# Nanobody variants against a ParE-like toxin domain

Target, the type II bacterial toxin-antitoxin system ParE-like toxin domain-containing protein from Candidatus Kuenenbacteria: MYEIKFRKSVKKDFKRLDSGAREMIVGEILPALSLNPRQGEKFRTKKISLWKFGFSFNGVEYRIIYDIYEQELVILVIMIGSRENFYRKLNLRLR

Starting nanobody (VHH), numbered sequentially along the chain: EVQLVESGGGVVQPGGSLRLSCAASGFTISRYVMYWYRQAAGIERELIASIAYEGIPFYVDSVKGRFTISRDNSENTMYLQMNSLRAEDTGLYYCAARKRSFGFRSSGGPIDYWGQGTLVTVSS

Folding the sequences together gives this model.
């Protein structure tokens, strides 16, 4: 089972989420990722490979971006947000 | 009829402990994510803890290390052990249940069931 850790910047992501989406993330999505982080989809940026996991709440699509540290058994959550302008925001976050 | 009934609230001094129970009837909690919320006077209800059907908990920072959420599927009941209580923990505590909708591309919905709440007062 992987330990879930959050980058500091993810705190503001949580504050901006709809309360129902936040509930789904902490109560269902993150627990499932801690048991099997490879349920998401691997993707590459210009510099690194990351993982994404998508879900919907009330017709809005959301993404969770995370990295997997296999030796430490850690998942580091990098960003959470709705699909709108998500990758532009992610590129800024990764800088 | 579906019901969630909280119990175990009361008046305690700062530093004290309470154990809340949330008994479910009309459905089995084994297929649900269970949540504890609290509501202080004049403030919106806030999520403080959740426990997945796998037993994996989540806590907000303000209660982490002091509160322990647990579930007993055989008794169809969820618990919240509250230690080192502080004045800011005063409020109405609700349990809630949401049916699991996990999956890649799954669509989640709102809380399915709410309890009516149990009052916790922390005062000297």

All structures and outcomes below were predicted by computation, and none was measured.

## Trial 1: S101R

Arginine replaced the binder's CDR3 residue S101, which hydrogen-bonded to target E28 through both backbone and side chain. The variant ranked far worse than the start, which remained the working design. No reliable pose emerged, perhaps because arginine was too long for a site suited to a small hydroxyl.

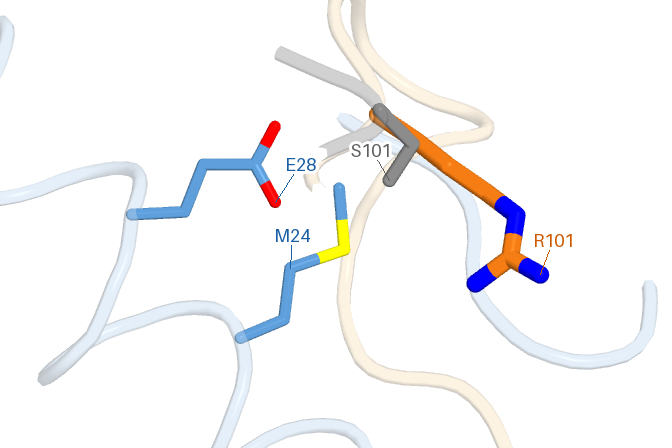
S101R is overlaid on the earlier pose, with the old side chain gray, the new one orange, and target M24 and E28 blue. Here and below, any dashes link polar atoms that lie close in one sampled model; the text goes by what most predictions agree on, which may be fewer bonds.

## Trial 2: S50W and G108M

Both edits added bulk. In CDR2, S50 grazed target V26 and G27, while in CDR3, G108 shared a backbone hydrogen bond with target S56. Predicted affinity decreased sharply. The binder could not be placed with confidence, and crowding at either position could have been responsible.

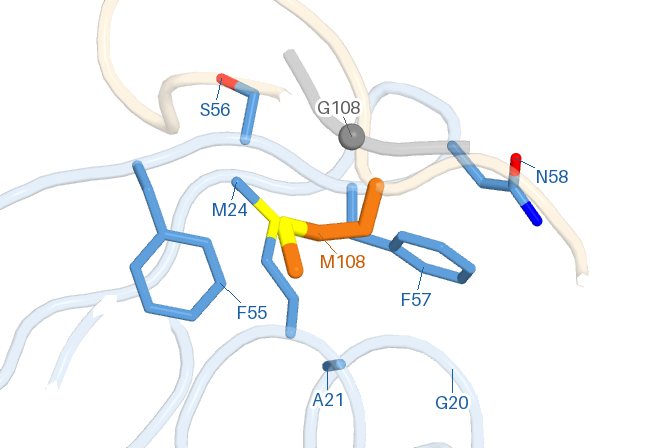
G108M is overlaid on the earlier pose near target M24, S56 and F57.

## Trial 3: S50R

The same CDR2 serine, lying lightly against target V26 and G27, became arginine with no accompanying edit. This variant ranked far worse than the working design. Its binding mode was uncertain, and the results with arginine and tryptophan together suggested little room beside the target helix.

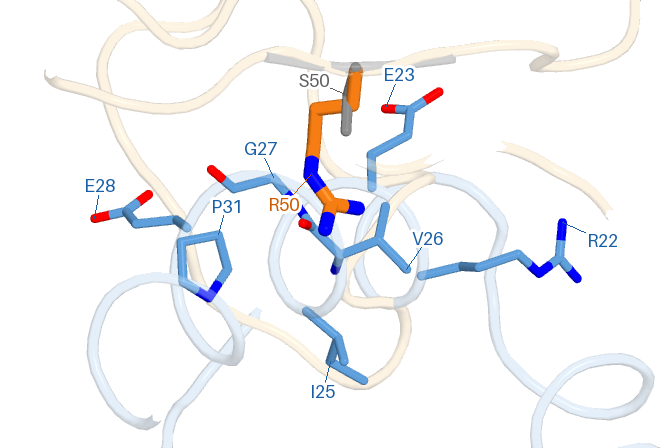
S50R is superimposed on the earlier pose beside target E23, V26 and G27.

## Trial 4: S106L

Leucine replaced CDR3 residue S106, which made only marginal contact with target M24 and S56. The ranking was essentially unchanged, and the edit was not kept. L106 packed against target I29 and F53, and both it and binder S107 hydrogen-bonded to target S56. Binder F104 lost its own contact with F53, however, so gains and losses may have cancelled.

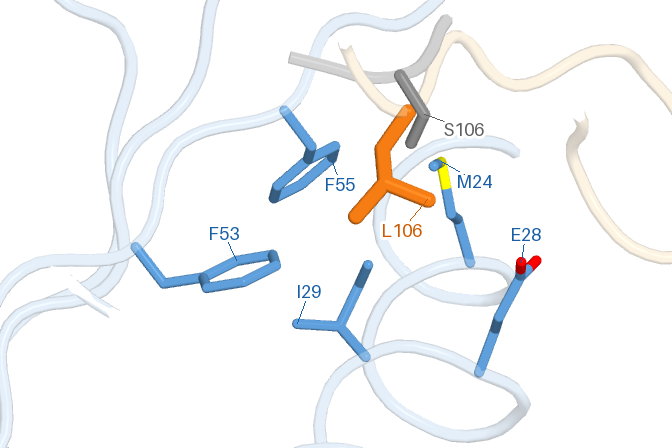
S106L is shown with target M24, I29 and F53.

## Trial 5: F58T

F58 in CDR2, whose ring rested on target V26, was changed to threonine. Predicted affinity was much lower. No dependable complex was obtained; a short, partly polar side chain probably could not cover the valine as the ring had.

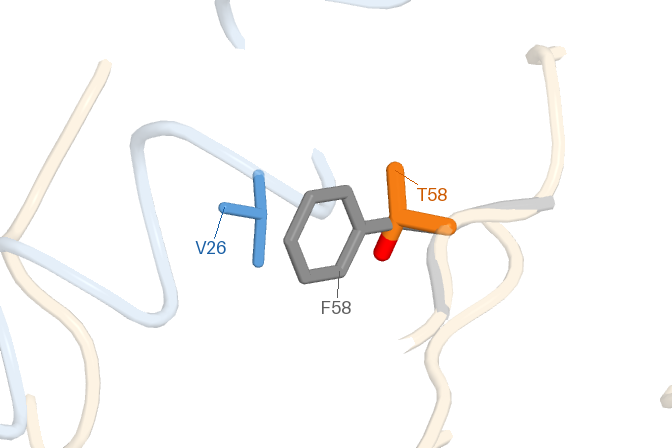
F58T is overlaid on the earlier pose next to target V26.

## Trial 6: R98T

Threonine replaced CDR3 residue R98, which lay against target M24 and formed a salt bridge with target E28. A large decrease in predicted affinity followed, and the pose was unresolved. Threonine presumably lacked both the reach to cover the methionine and the charge to pair with the glutamate.

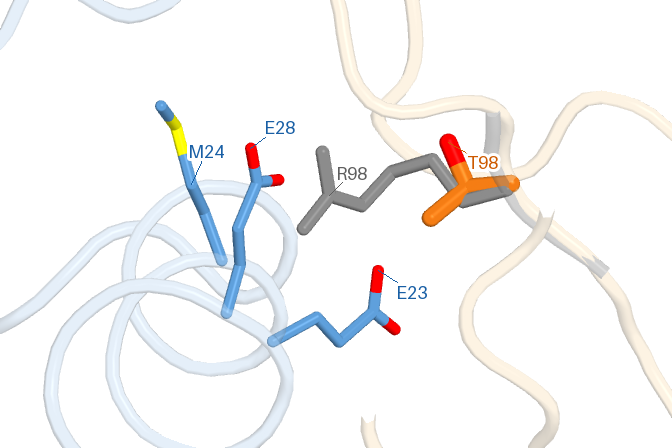
R98T is superimposed on the earlier pose with target E23, M24 and E28.

## Trial 7: F58R

Binder F58, the CDR2 partner of target V26, was exchanged for arginine. The variant ranked far worse and had no trustworthy pose. Since a long charged residue was disfavored just as threonine had been, the site appeared to need hydrophobic surface as well as size.

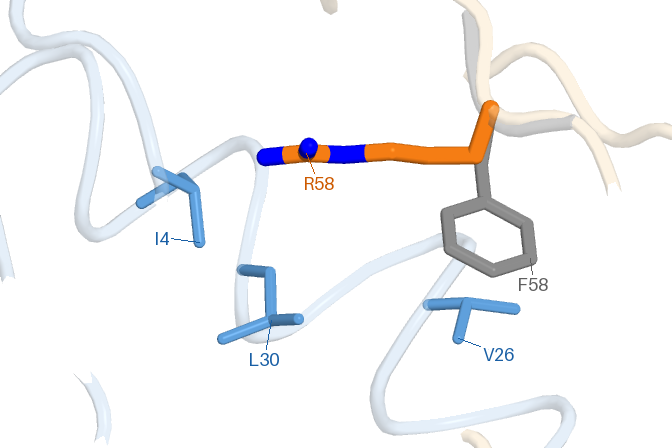
F58R is overlaid on the earlier pose near target I4, V26 and L30.

## Trial 8: F104L and P110G

Two CDR3 residues changed together: F104, which packed against target F53, and P110, which brushed target F57. The pair ranked better and was carried into the working design.

L104 had no persistent target contact, and G110 only skimmed target E23 and F57. Binder Y37 and E54 stopped packing against target E23 and L35, respectively, and binder G108 lost its backbone bond to target S56. These contacts did not explain the improvement. Glycine may have relaxed the loop, but neither edit was tested alone.

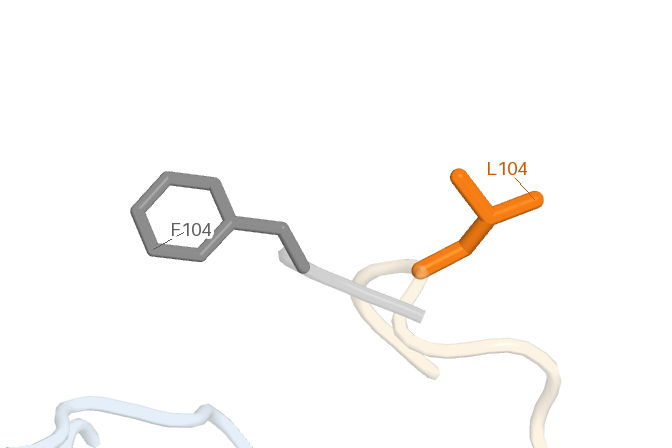
F104L is shown with the old binder overlaid on the new pose and no target residue close enough to draw.

## Trial 9: R105Q

Glutamine replaced CDR3 residue R105, which lightly contacted target S56. Predicted affinity stayed about level, so arginine was retained. Q105 had no lasting target contact, suggesting that this side chain contributed little in that version of the loop.

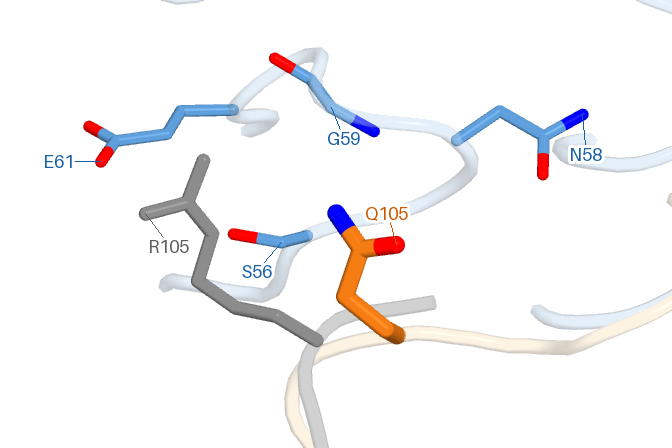
R105Q is shown with target S56, N58, G59 and E61.

## Trial 10: S107R and I111L

These CDR3 edits replaced S107, at the edge of contact with target N58, and I111, which leaned on target E23. The variant ranked worse and was set aside. Both new residues kept their predecessors' contacts, and binder L104 gained packing against target F53. The contacts therefore offered no explanation, and the loss could not be assigned to either edit.

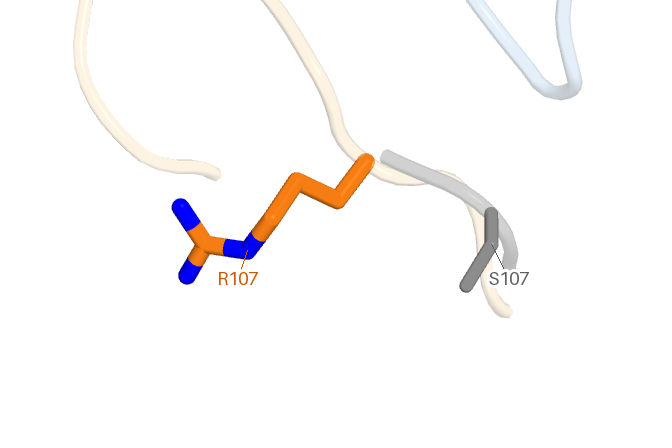
S107R is shown with the old binder laid over the new pose and no target residue within drawing range.

## Trial 11: R98H and S107Q

In CDR3, histidine replaced R98, the partner of target M24 and E28, and glutamine replaced S107, which grazed target N58. Predicted affinity was far lower, and the model gave no convincing pose. Histidine is shorter than arginine and mostly neutral, so loss of the salt bridge was a plausible cause, as with R98T, although S107Q may have contributed.

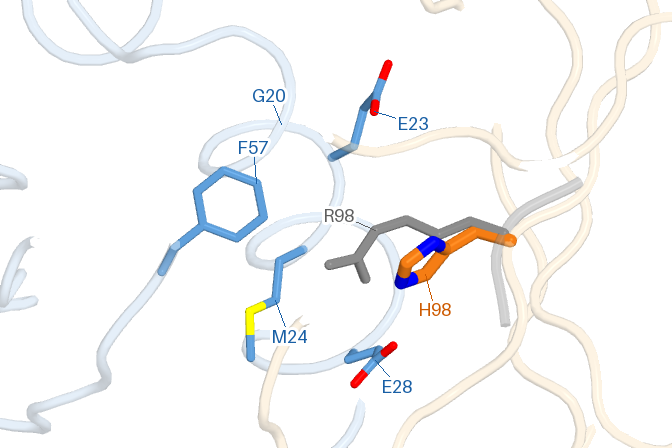
R98H is shown with target E23, M24, E28 and F57.

## Trial 12: Y35V

Valine replaced CDR1 residue Y35, which packed against target E23 and hydrogen-bonded to its backbone. The result ranked far worse than the working design. No secure placement was found, probably because valine offered neither the reach of the ring nor its hydroxyl.

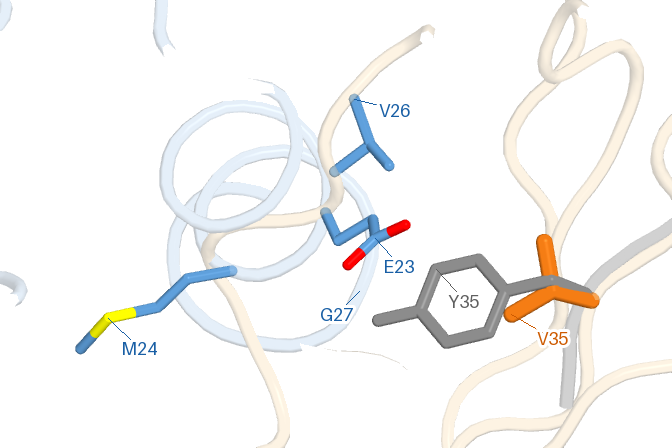
Y35V is overlaid on the earlier pose beside target E23, M24, V26 and G27.

## Trial 13: F102E

F102 in CDR3, which made only glancing contact with target E28, became glutamate. Predicted affinity increased greatly, and the edit joined F104L and P110G in the working design.

E102 itself had no stable target contact. However, binder L104 now packed against target E28 and F53, and binder R105 hydrogen-bonded to the backbone of target Q39. The benefit was probably indirect: a charged side chain that prefers solvent may have let neighboring loop residues settle onto the target.

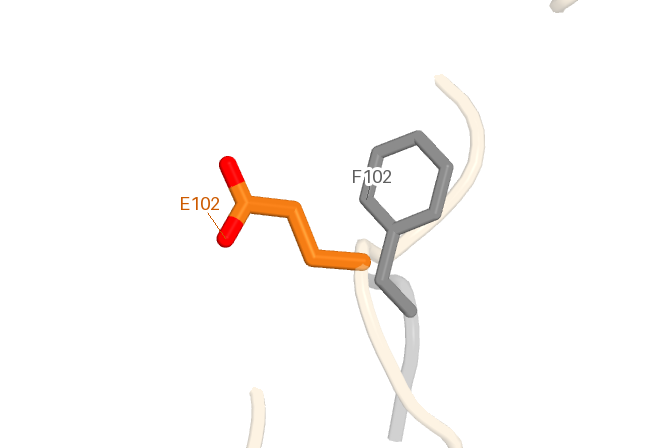
F102E is shown with no target residue near enough to draw.

## Trial 14: I111K

Lysine replaced CDR3 residue I111, which rested against target E23. Predicted affinity decreased steeply. Although K111 formed a salt bridge with E23, binder R105 lost its packing against target F53 and its bonds to the backbones of target Q39 and G54. The new charge pair apparently could not offset the disturbance elsewhere in the loop.

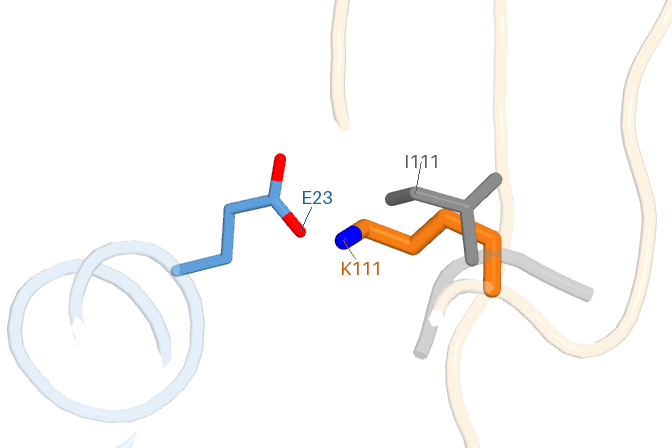
I111K is shown beside target E23.

## Trial 15: Y35R

Binder Y35, the CDR1 residue bonded to the backbone of target E23, was changed to arginine. This variant ranked far worse, with no well-defined pose. Arginine can donate hydrogen bonds and might have complemented the glutamate, but it seemingly could not reproduce the geometry of a rigid tyrosine.

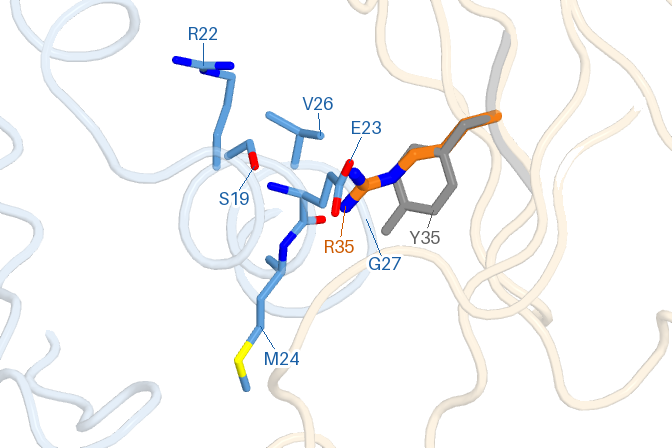
Y35R is superimposed on the earlier pose near target R22, E23 and V26.

## Trial 16: Y35H

Histidine took the place of the same tyrosine, which both covered and hydrogen-bonded to target E23. Predicted affinity was much lower. H35 still packed against E23, and binder L104 gained contact with target I29, but the bond to the E23 backbone was gone. Taken with valine and arginine, this suggested that the exact placement of the tyrosine hydroxyl mattered.

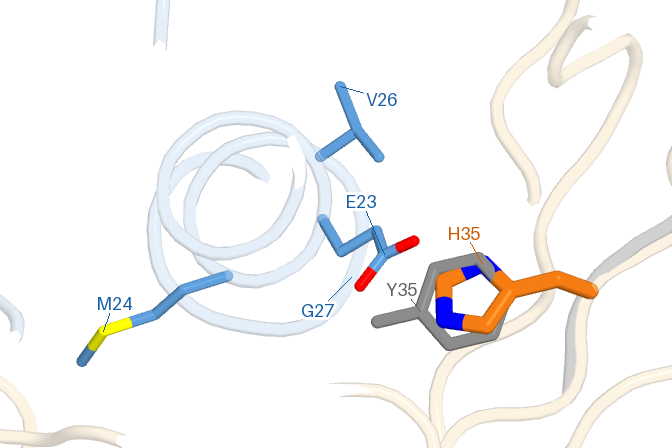
Y35H is shown with target E23, M24, V26 and G27.

## Trial 17: Y53V

Valine replaced CDR2 residue Y53, which packed against and hydrogen-bonded to target E28. The variant ranked better and became the working design. V53 made no consistent target contact, but binder S101 gained packing against target M24, and binder L104 against target I29 and A32. Removing the bulky ring may have let CDR3 sit closer to the helical surface.

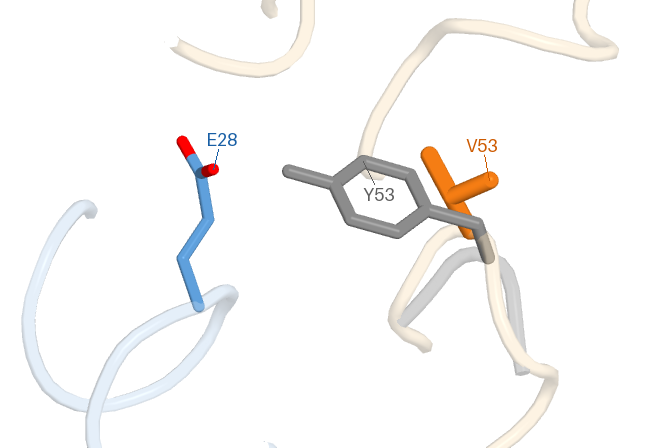
Y53V is shown next to target E28.

## Y53V, F102E, F104L and P110G combined

The best design overall carried these four edits, ranked far better than the start and had a confidently predicted interface.

Final nanobody: EVQLVESGGGVVQPGGSLRLSCAASGFTISRYVMYWYRQAAGIERELIASIAVEGIPFYVDSVKGRFTISRDNSENTMYLQMNSLRAEDTGLYYCAARKRSEGLRSSGGGIDYWGQGTLVTVSS

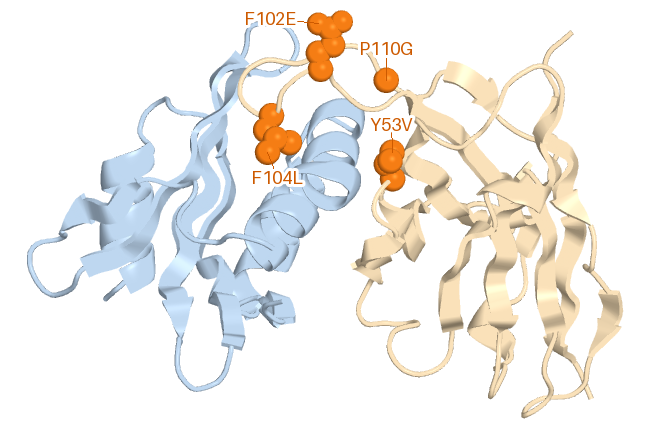
The whole final complex shows the target in pale blue, the binder in pale orange, and the side chains that differ from the start as orange spheres.

The predictions favored a binder anchored on the target's helical surface from E23 to E28. On the binder, this meant tyrosine at 35 to reach the backbone of target E23, a large hydrophobic ring at 58 against target V26 and F6, arginine at 98 to span target M24 and E28, and a small hydrogen-bonding serine at 101 for E28. Binder Y37, I56 and D61 also engaged target E23, P31 and K11, respectively, but were never varied.

In CDR3, the best model placed L104 against target I29, A32 and F53, with R105, S107 and G109 hydrogen-bonding along the target stretch from G54 to N58. The predictions preferred isoleucine at binder position 111, glutamate at 102 and valine at 53, the last two apparently acting through other residues. Leucine at 104 and glycine at 110 were supported only as a pair. They disfavored bulk at binder positions 50 and 101, polar residues at 58, every tested replacement of Y35 or R98, and a positive charge at 35 or 111, despite the nearby target E23.